Mutating a minibinder against a Piscirickettsia salmonis esterase

The target was an esterase from the fish pathogen Piscirickettsia salmonis, or possibly one domain of it. The binding site centred on an exposed helix and its flanking loops, a surface where alanines and leucines sat among polar and charged side chains.

Target sequence: MRRICYIHGFNSGPESAKAQLVKNYFQGKTEVMLPRLALAPELAIAQLLALCGRDGNELVLIGSSLGGFYALYLAEYYQCPAVLVNPLINPKKYQQGMVGTHINPYNSKKIIVTEKAVIQSFDYICPEVKESKRYLVLLTKDDEVLDYRDALALFASESCYVSVAGGHAFTDFADWLPKIEQHLQLWD

Starting minibinder, 86 residues: MSKKEKSKKEVLEAAEELVEIIMEDNKDLFNKGGEEAKKGFKSFIKKKLEEQSPLDENNDVDFKGLVRIFAESSEEFMDKLRKKLS

A model of the two together, with the target as the first chain:
């Protein structure tokens, strides 16, 4: 089984429920990397490339929200499989909502997101994907933060699963871990 | 200070932040290697960025070059450290 890098979302961390569910389900099956991302997009990309290696051999990415944005970019860069959970597709649509002061609920640290930092993310937008079948895209119809239809426009319908409920948090995520494992095994 | 010198300082400042992040991401490895490994990593990255100078033709920071150099150099250093400590 390929190595897993779980990429958490905005103002989140490796302590999040989804990160811990991935860690607990896959420990003993493969290596699970759970980095705490740098705030600035260019530094986060540098961090992930250093952590995951030059060629991404035996790598899969699992990303949620903003982490889904990074996972999509890196999966296209490495041409490796990925699982995207309520992924951010186009940060331009959400720029105003991201700028400001935030308190991280996992380490209580204040972070300040500048407009310059959000603009840096625009260099990492993926306007198309080469092979949609590499992606398992998990969406909730009631996502109150991101428009789930952004992902539907980018990926083939066969790659996407749309749940009617669960919100941005994707509250039923644990139920999908067997499907996630099945998807990753196709790429062994 | 020239534009080139200002850009080189910006590269080194970004590298300092990234070095701390990578050491935290790999804290078990760097704790096992001790202070010598941590100082060695900082020096190795600084040397690589000075040698390869990630600036574009206008002497602005080439962030894609910075990212590539940092990622490759970090992987190289950590692979050597893992082998040394294994």
């Amino acid at each position: 089984m390929r190595r897993i890098c779980y990429i958490h979302g905005f103002n989140s961390g490796p302590e999040s429920a989804k990160a811990q569910l991935v860690k607990n389900y896959f420990q003993g099956k493969t290596e699970v990397m759970l980095p705490r991302l740098a705030l600035a997009p260019e530094l986060a990309i540098a961090q992930l490339l250093a952590l995951c290696g030059r060629d991404g051999n035996e790598l899969v990415l699992i990303g949620s929200s903003l982490g889904g944005f990074y996972a999509l970019y890196l999966a296209e860069y490495y041409q490796c499989p990925a699982v995207l959970v309520n992924p951010l597709i186009n940060p331009k649509k959400y720029q105003q909502g991201m700028v400001g002061t935030h308190i991280n609920p996992y380490n209580s640290k204040k972070i300040i997101v500048t407009e310059k930092a959000v603009i840096q993310s625009f260099d990492y937008i993926c306007p198309e994907v080469k092979e949609s079948k590499r992606y398992l895209v998990l969406l909730t119809k009631d996502d109150e933060v991101l428009d789930y239809r952004d992902a539907l426009a980018l990926f083939a319908s066969e790659s996407c699963y749309v749940s009617v409920a669960g919100g941005h948090a994707f509250t039923d995520f644990a139920d999908w871990l067997p499907k996630i494992e099945q998807h990753l095994q196709l790429w062994d | 200070m020239s534009k080139k010198e200002k850009s080189k300082k910006e590269v080194l400042e970004a590298a300092e932040e990234l070095v701390e992040i990578i050491m935290e991401d790999n804290k078990d490895l760097f704790n096992k290697g001790g202070e010598e490994a941590k100082k060695g990593f900082k020096s190795f990255i600084k040397k690589k960025l000075e040698e390869q100078s990630p600036l574009d033709e206008n002497n602005d920071v080439d962030f894609k070059g910075l990212v590539r150099i940092f990622a490759e150099s970090s992987e190289e250093f950590m692979d050597k450290l893992r082998k040394k400590l294994s």

All the structures and binding outcomes described here were computed, and none was measured.

The starting binder met the target with two helices. From its first helix, E17 and L18 lay against target L43, with L18 also reaching A46. Binder I21, I22 and D25 gathered around target Q47, while I21 also touched target A38 and I22 target A50. From the third helix, F63, V67, F70 and A71 met target E42, A46, A50 and L49 respectively, and binder E72 and E75 reached target R54. Every mutation was made in the binder, on the running best, which at first was this starting design.

The D79E variant was predicted to bind about as strongly as the running best. Neither acid held a lasting target contact from this third-helix position, so the extra methylene apparently added nothing. D79 stayed.

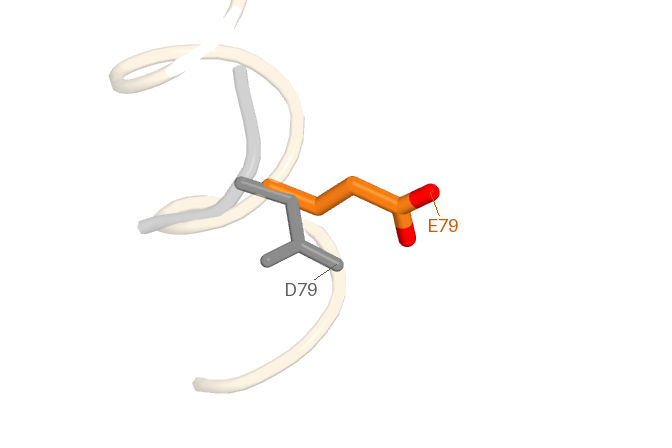
D79E is shown with the old side chain in gray and the new in orange; target residues, blue in these close-ups, are too distant to appear here. Dashes in these pictures mark polar contacts in a single prediction; the text counts only contacts that most of the models share.

With E17D, predicted recognition of the target deteriorated sharply. E17 had rested against target L43, and the variant could not be placed on the target with confidence. Aspartate keeps the charge but is a carbon shorter, which suggests that reach mattered. E17 was retained.

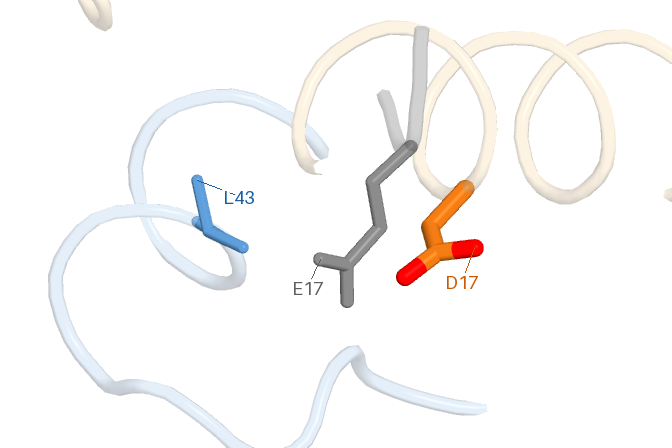
Binder E17D is shown with target L43.

Introduced into this binder, L18K was a large setback for modelled binding. Leucine had covered target L43 and A46, whereas the lysine variant had no reliable bound arrangement. A charge was probably costly to bury against that nonpolar patch, and the mutation was dropped.

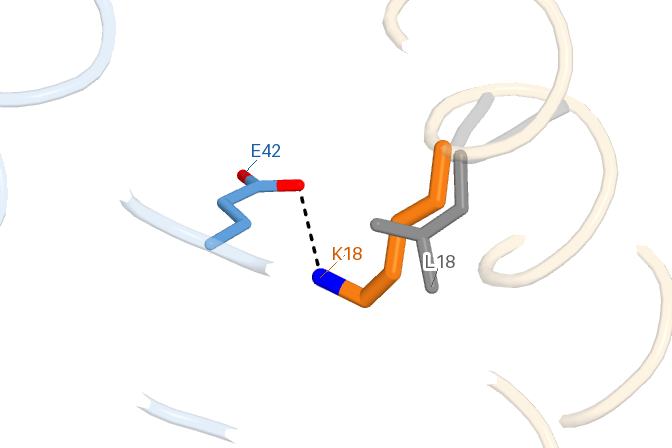
Binder L18K is shown with target E42, the old binder overlaid on the new pose.

The M78L variant seemed, in the predictions, to bind about as well as the running best. M78, on the third helix, only grazed target A50, and leucine made no persistent contact, although binder E75 gained packing against target R54. Position 78 looked peripheral, and methionine remained.

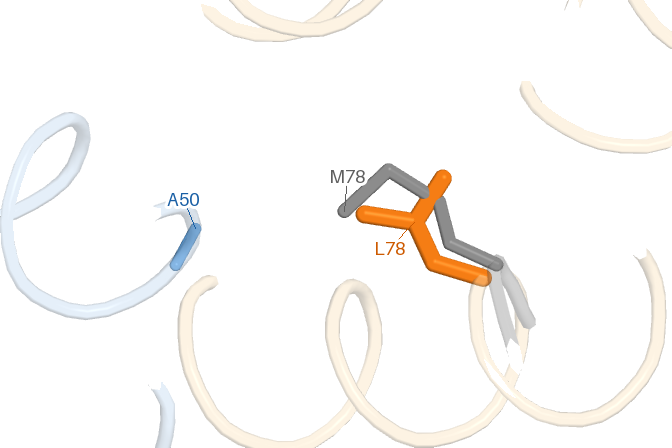
Binder M78L is shown with target A50.

With K3E, computed recognition continued essentially unaltered. Neither side chain engaged the target from the start of the first helix, which may explain why reversing the charge mattered so little. It was not adopted.

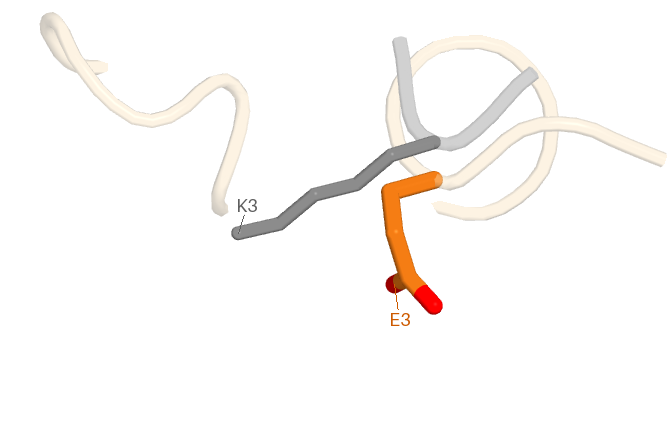
Binder K3E is shown with the old binder overlaid on the new pose and no target residue near enough to draw.

D25L was a major setback for predicted binding. The aspartate had lain against target Q47 and hydrogen-bonded to it, and the variant's placement was uncertain. Leucine is similar in shape, but its side chain cannot hydrogen-bond, a plausible reason for the loss. D25 stayed.

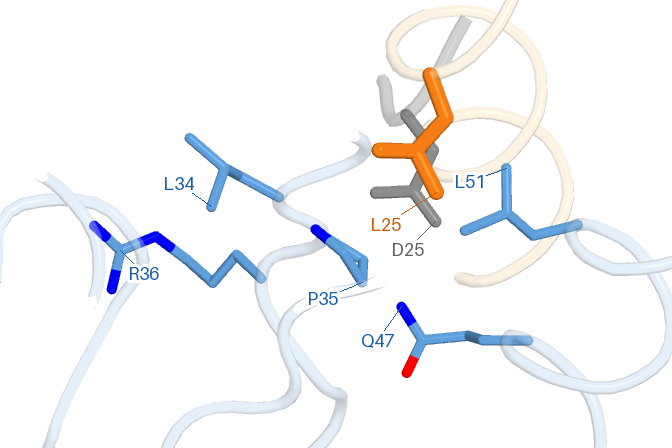
Binder D25L is shown with target L34, P35, R36, Q47 and L51.

The D25N/A71L variant was predicted to bind less strongly than the running best and was set aside. It removed the charge facing target Q47 and enlarged the small side chain against target L49. With no trustworthy pose, and neither mutation tried alone, the cause remained open.

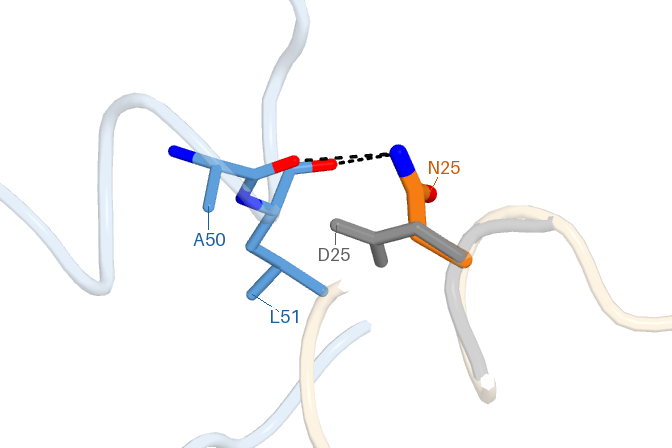
Binder D25N is shown with target A50 and L51, the old binder overlaid on the new pose.

When E17F was made, modelled recognition fell steeply. Phenylalanine might seem a natural partner for target L43, yet glutamate's contact there gave way to an uncertain pose. Together with E17D, this hinted that the position suited a long, flexible side chain better than a short or bulky one. E17 again stayed.

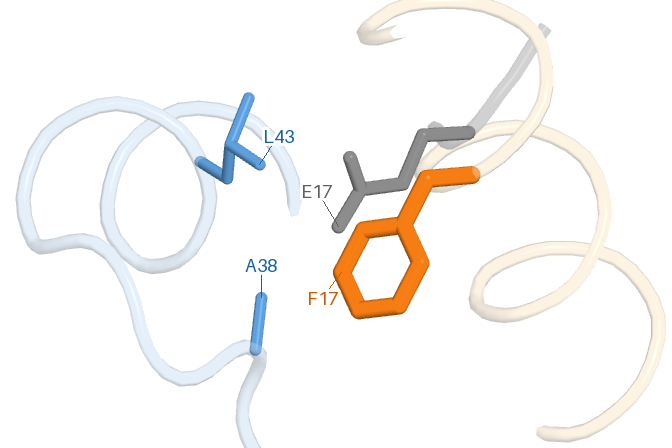
Binder E17F is shown with target A38 and L43.

F63D was a neutral change for predicted binding. Aspartate still touched target E42, as the ring had, but brought two negative charges close together. Added packing of binder V67 against target E42 and binder E75 against target R54 may have offset the repulsion. F63 was kept.

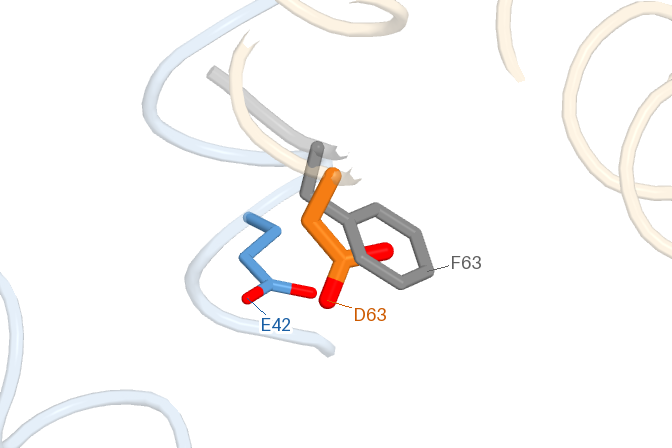
Binder F63D is shown with target E42.

The N26F variant was predicted to bind far more strongly than the running best. On the first helix, asparagine had only brushed target L51, while phenylalanine settled against it. The ring probably helped by covering an exposed nonpolar side chain. Binder L18, F70 and E75 also gained packing against target Q47, A46 and R54 respectively. This variant became the running best.

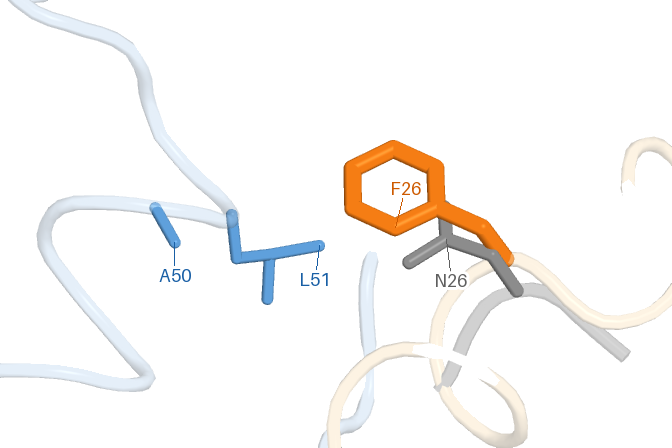
Binder N26F is shown with target A50 and L51.

With E17D/L18T, computed recognition deteriorated. D17 lost hold of target L43, and T18 merely skimmed it, where leucine had spanned L43, A46 and Q47. Binder D25 and F26 gained packing against target Q47 and A50, while binder I22 and F70 lost theirs on those same residues. Shortening both side chains probably left L43 poorly covered, and the pair was discarded.

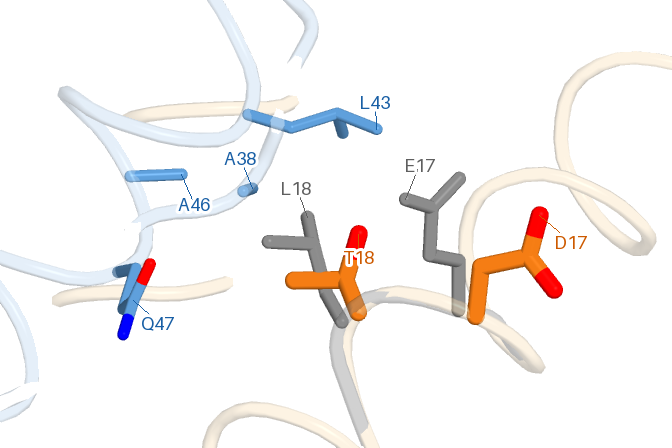
Binder E17D/L18T is shown with target A38, L43, A46 and Q47.

L18Q was a setback for predicted binding. Glutamine stayed against target L43 and hydrogen-bonded to its backbone, but gave up A46 and Q47. Binder E17 lost target L43, and binder I22 and F70 lost target A50, although binder D25, F26 and F70 picked up target L51, A50 and L43 respectively. The new bond apparently did not repay the loss of leucine's nonpolar fit, so L18 remained.

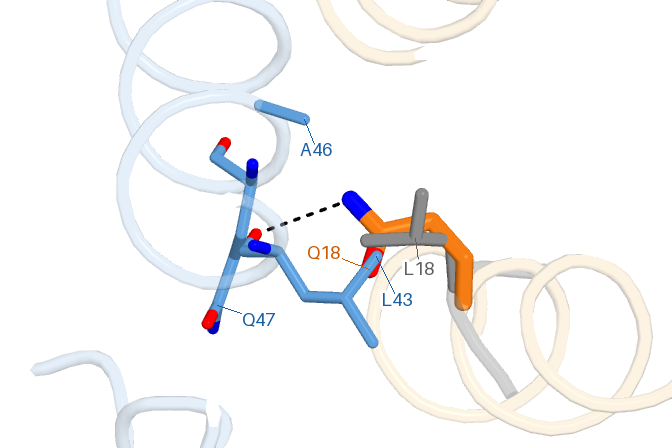
Binder L18Q is shown with target L43, A46 and Q47.

The D25L variant, this time carrying F26, was expected to bind far less strongly than the running best. It again removed the hydrogen-bond partner of target Q47, and again no dependable pose emerged. The neighbouring ring did not appear to make D25 dispensable, and the aspartate stayed.

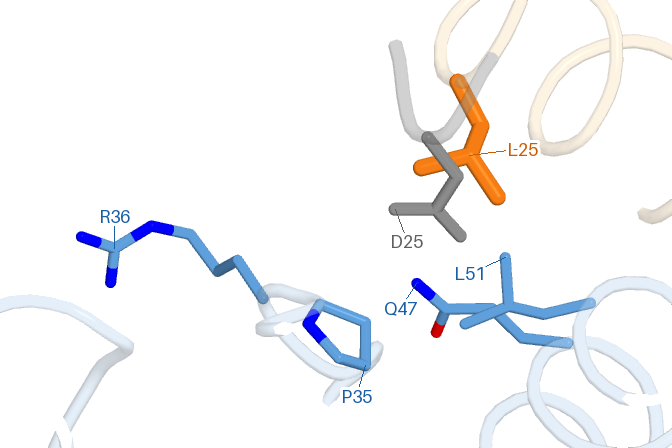
Binder D25L is shown with target P35, R36, Q47 and L51.

With F63W, predicted recognition improved. Tryptophan leaned on target E42 just as phenylalanine had, so the contacts did not explain the gain. The larger ring may have covered more surface, though the neutral F63D result argued against a simple size rule. W63 joined F26 in the running best.

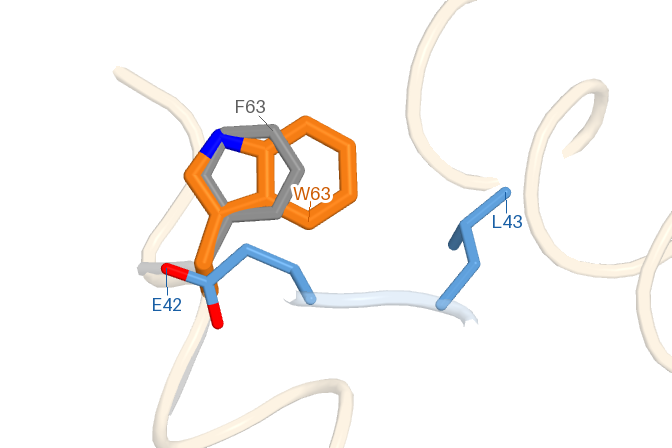
Binder F63W is shown with target E42 and L43.

Introduced together, F70M/E75I was an improvement for modelled binding. F70 had covered target A46 and A50, whereas methionine only grazed A46. I75 gave up glutamate's salt bridge to target R54 and the hydrogen bond to its backbone, but still lay against G53 and R54 and now reached A50. Elsewhere, binder E10 formed a salt bridge with target K116, binder D25 and F26 gained target L51 and A50 respectively, and binder I22 lost target Q47. Repacking around A50 may have outweighed the lost polar bonds, but neither mutation could be credited alone. Both were carried forward.

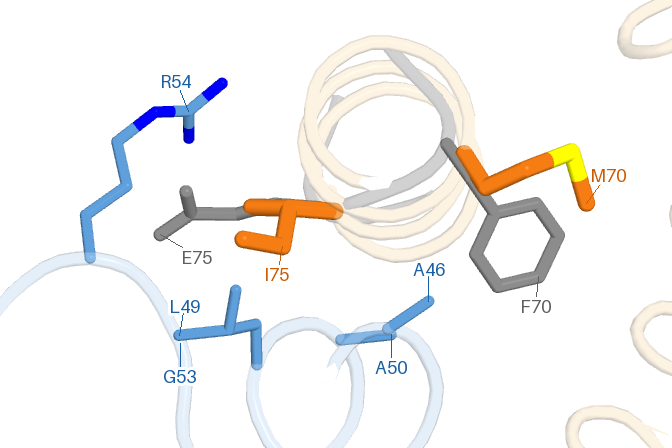
Binder F70M/E75I is shown with target A46, L49, A50, G53 and R54.

The E10Q/D25R variant was predicted to bind far less strongly than the running best. On the first helix, it neutralised the partner of target K116 and put a long, positive side chain where aspartate had met target Q47 and L51. No convincing pose resulted. Earlier losses made position 25 a suspect, but the two effects could not be separated, and neither mutation was kept.

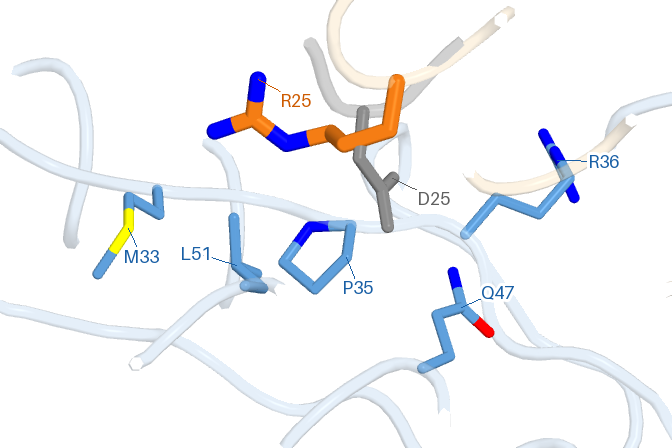
Binder D25R is shown with target M33, P35, R36, Q47 and L51.

The best design overall was N26F/F63W/F70M/E75I. Its predicted binding was far better than that of the start, and its interface was modelled with confidence.

Final sequence: MSKKEKSKKEVLEAAEELVEIIMEDFKDLFNKGGEEAKKGFKSFIKKKLEEQSPLDENNDVDWKGLVRIMAESSIEFMDKLRKKLS

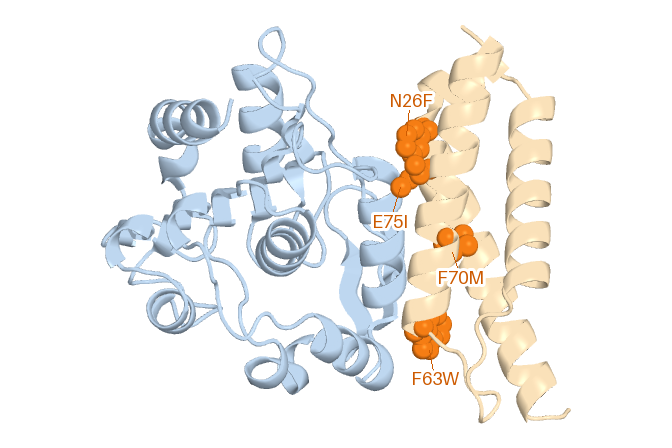
The whole final complex is shown with the target in pale blue, the binder in pale orange and side chains that differ from the start as orange spheres.

Against this target, the predictions favored nonpolar cover for the exposed helix, with a polar partner for target Q47. On the binder's first helix, that meant leucine at 18 over target L43 and A46, isoleucines at 21 and 22, and phenylalanine at 26 over target A50 and L51. Alongside these, they favored a long glutamate at 17 and a hydrogen-bonding aspartate at 25.

On the third helix, they favored tryptophan at 63 beside target E42, and methionine at 70 combined with isoleucine at 75, which reached target A50, G53 and R54. Binder V67 and A71 supplied compact nonpolar contacts, and binder E10 and D79 formed salt bridges with target K116 and R54 in the final complex, though none of these contacts was tested in isolation. The predictions argued against a shorter or aromatic residue at 17, a polar or charged one at 18, and replacing the aspartate at 25.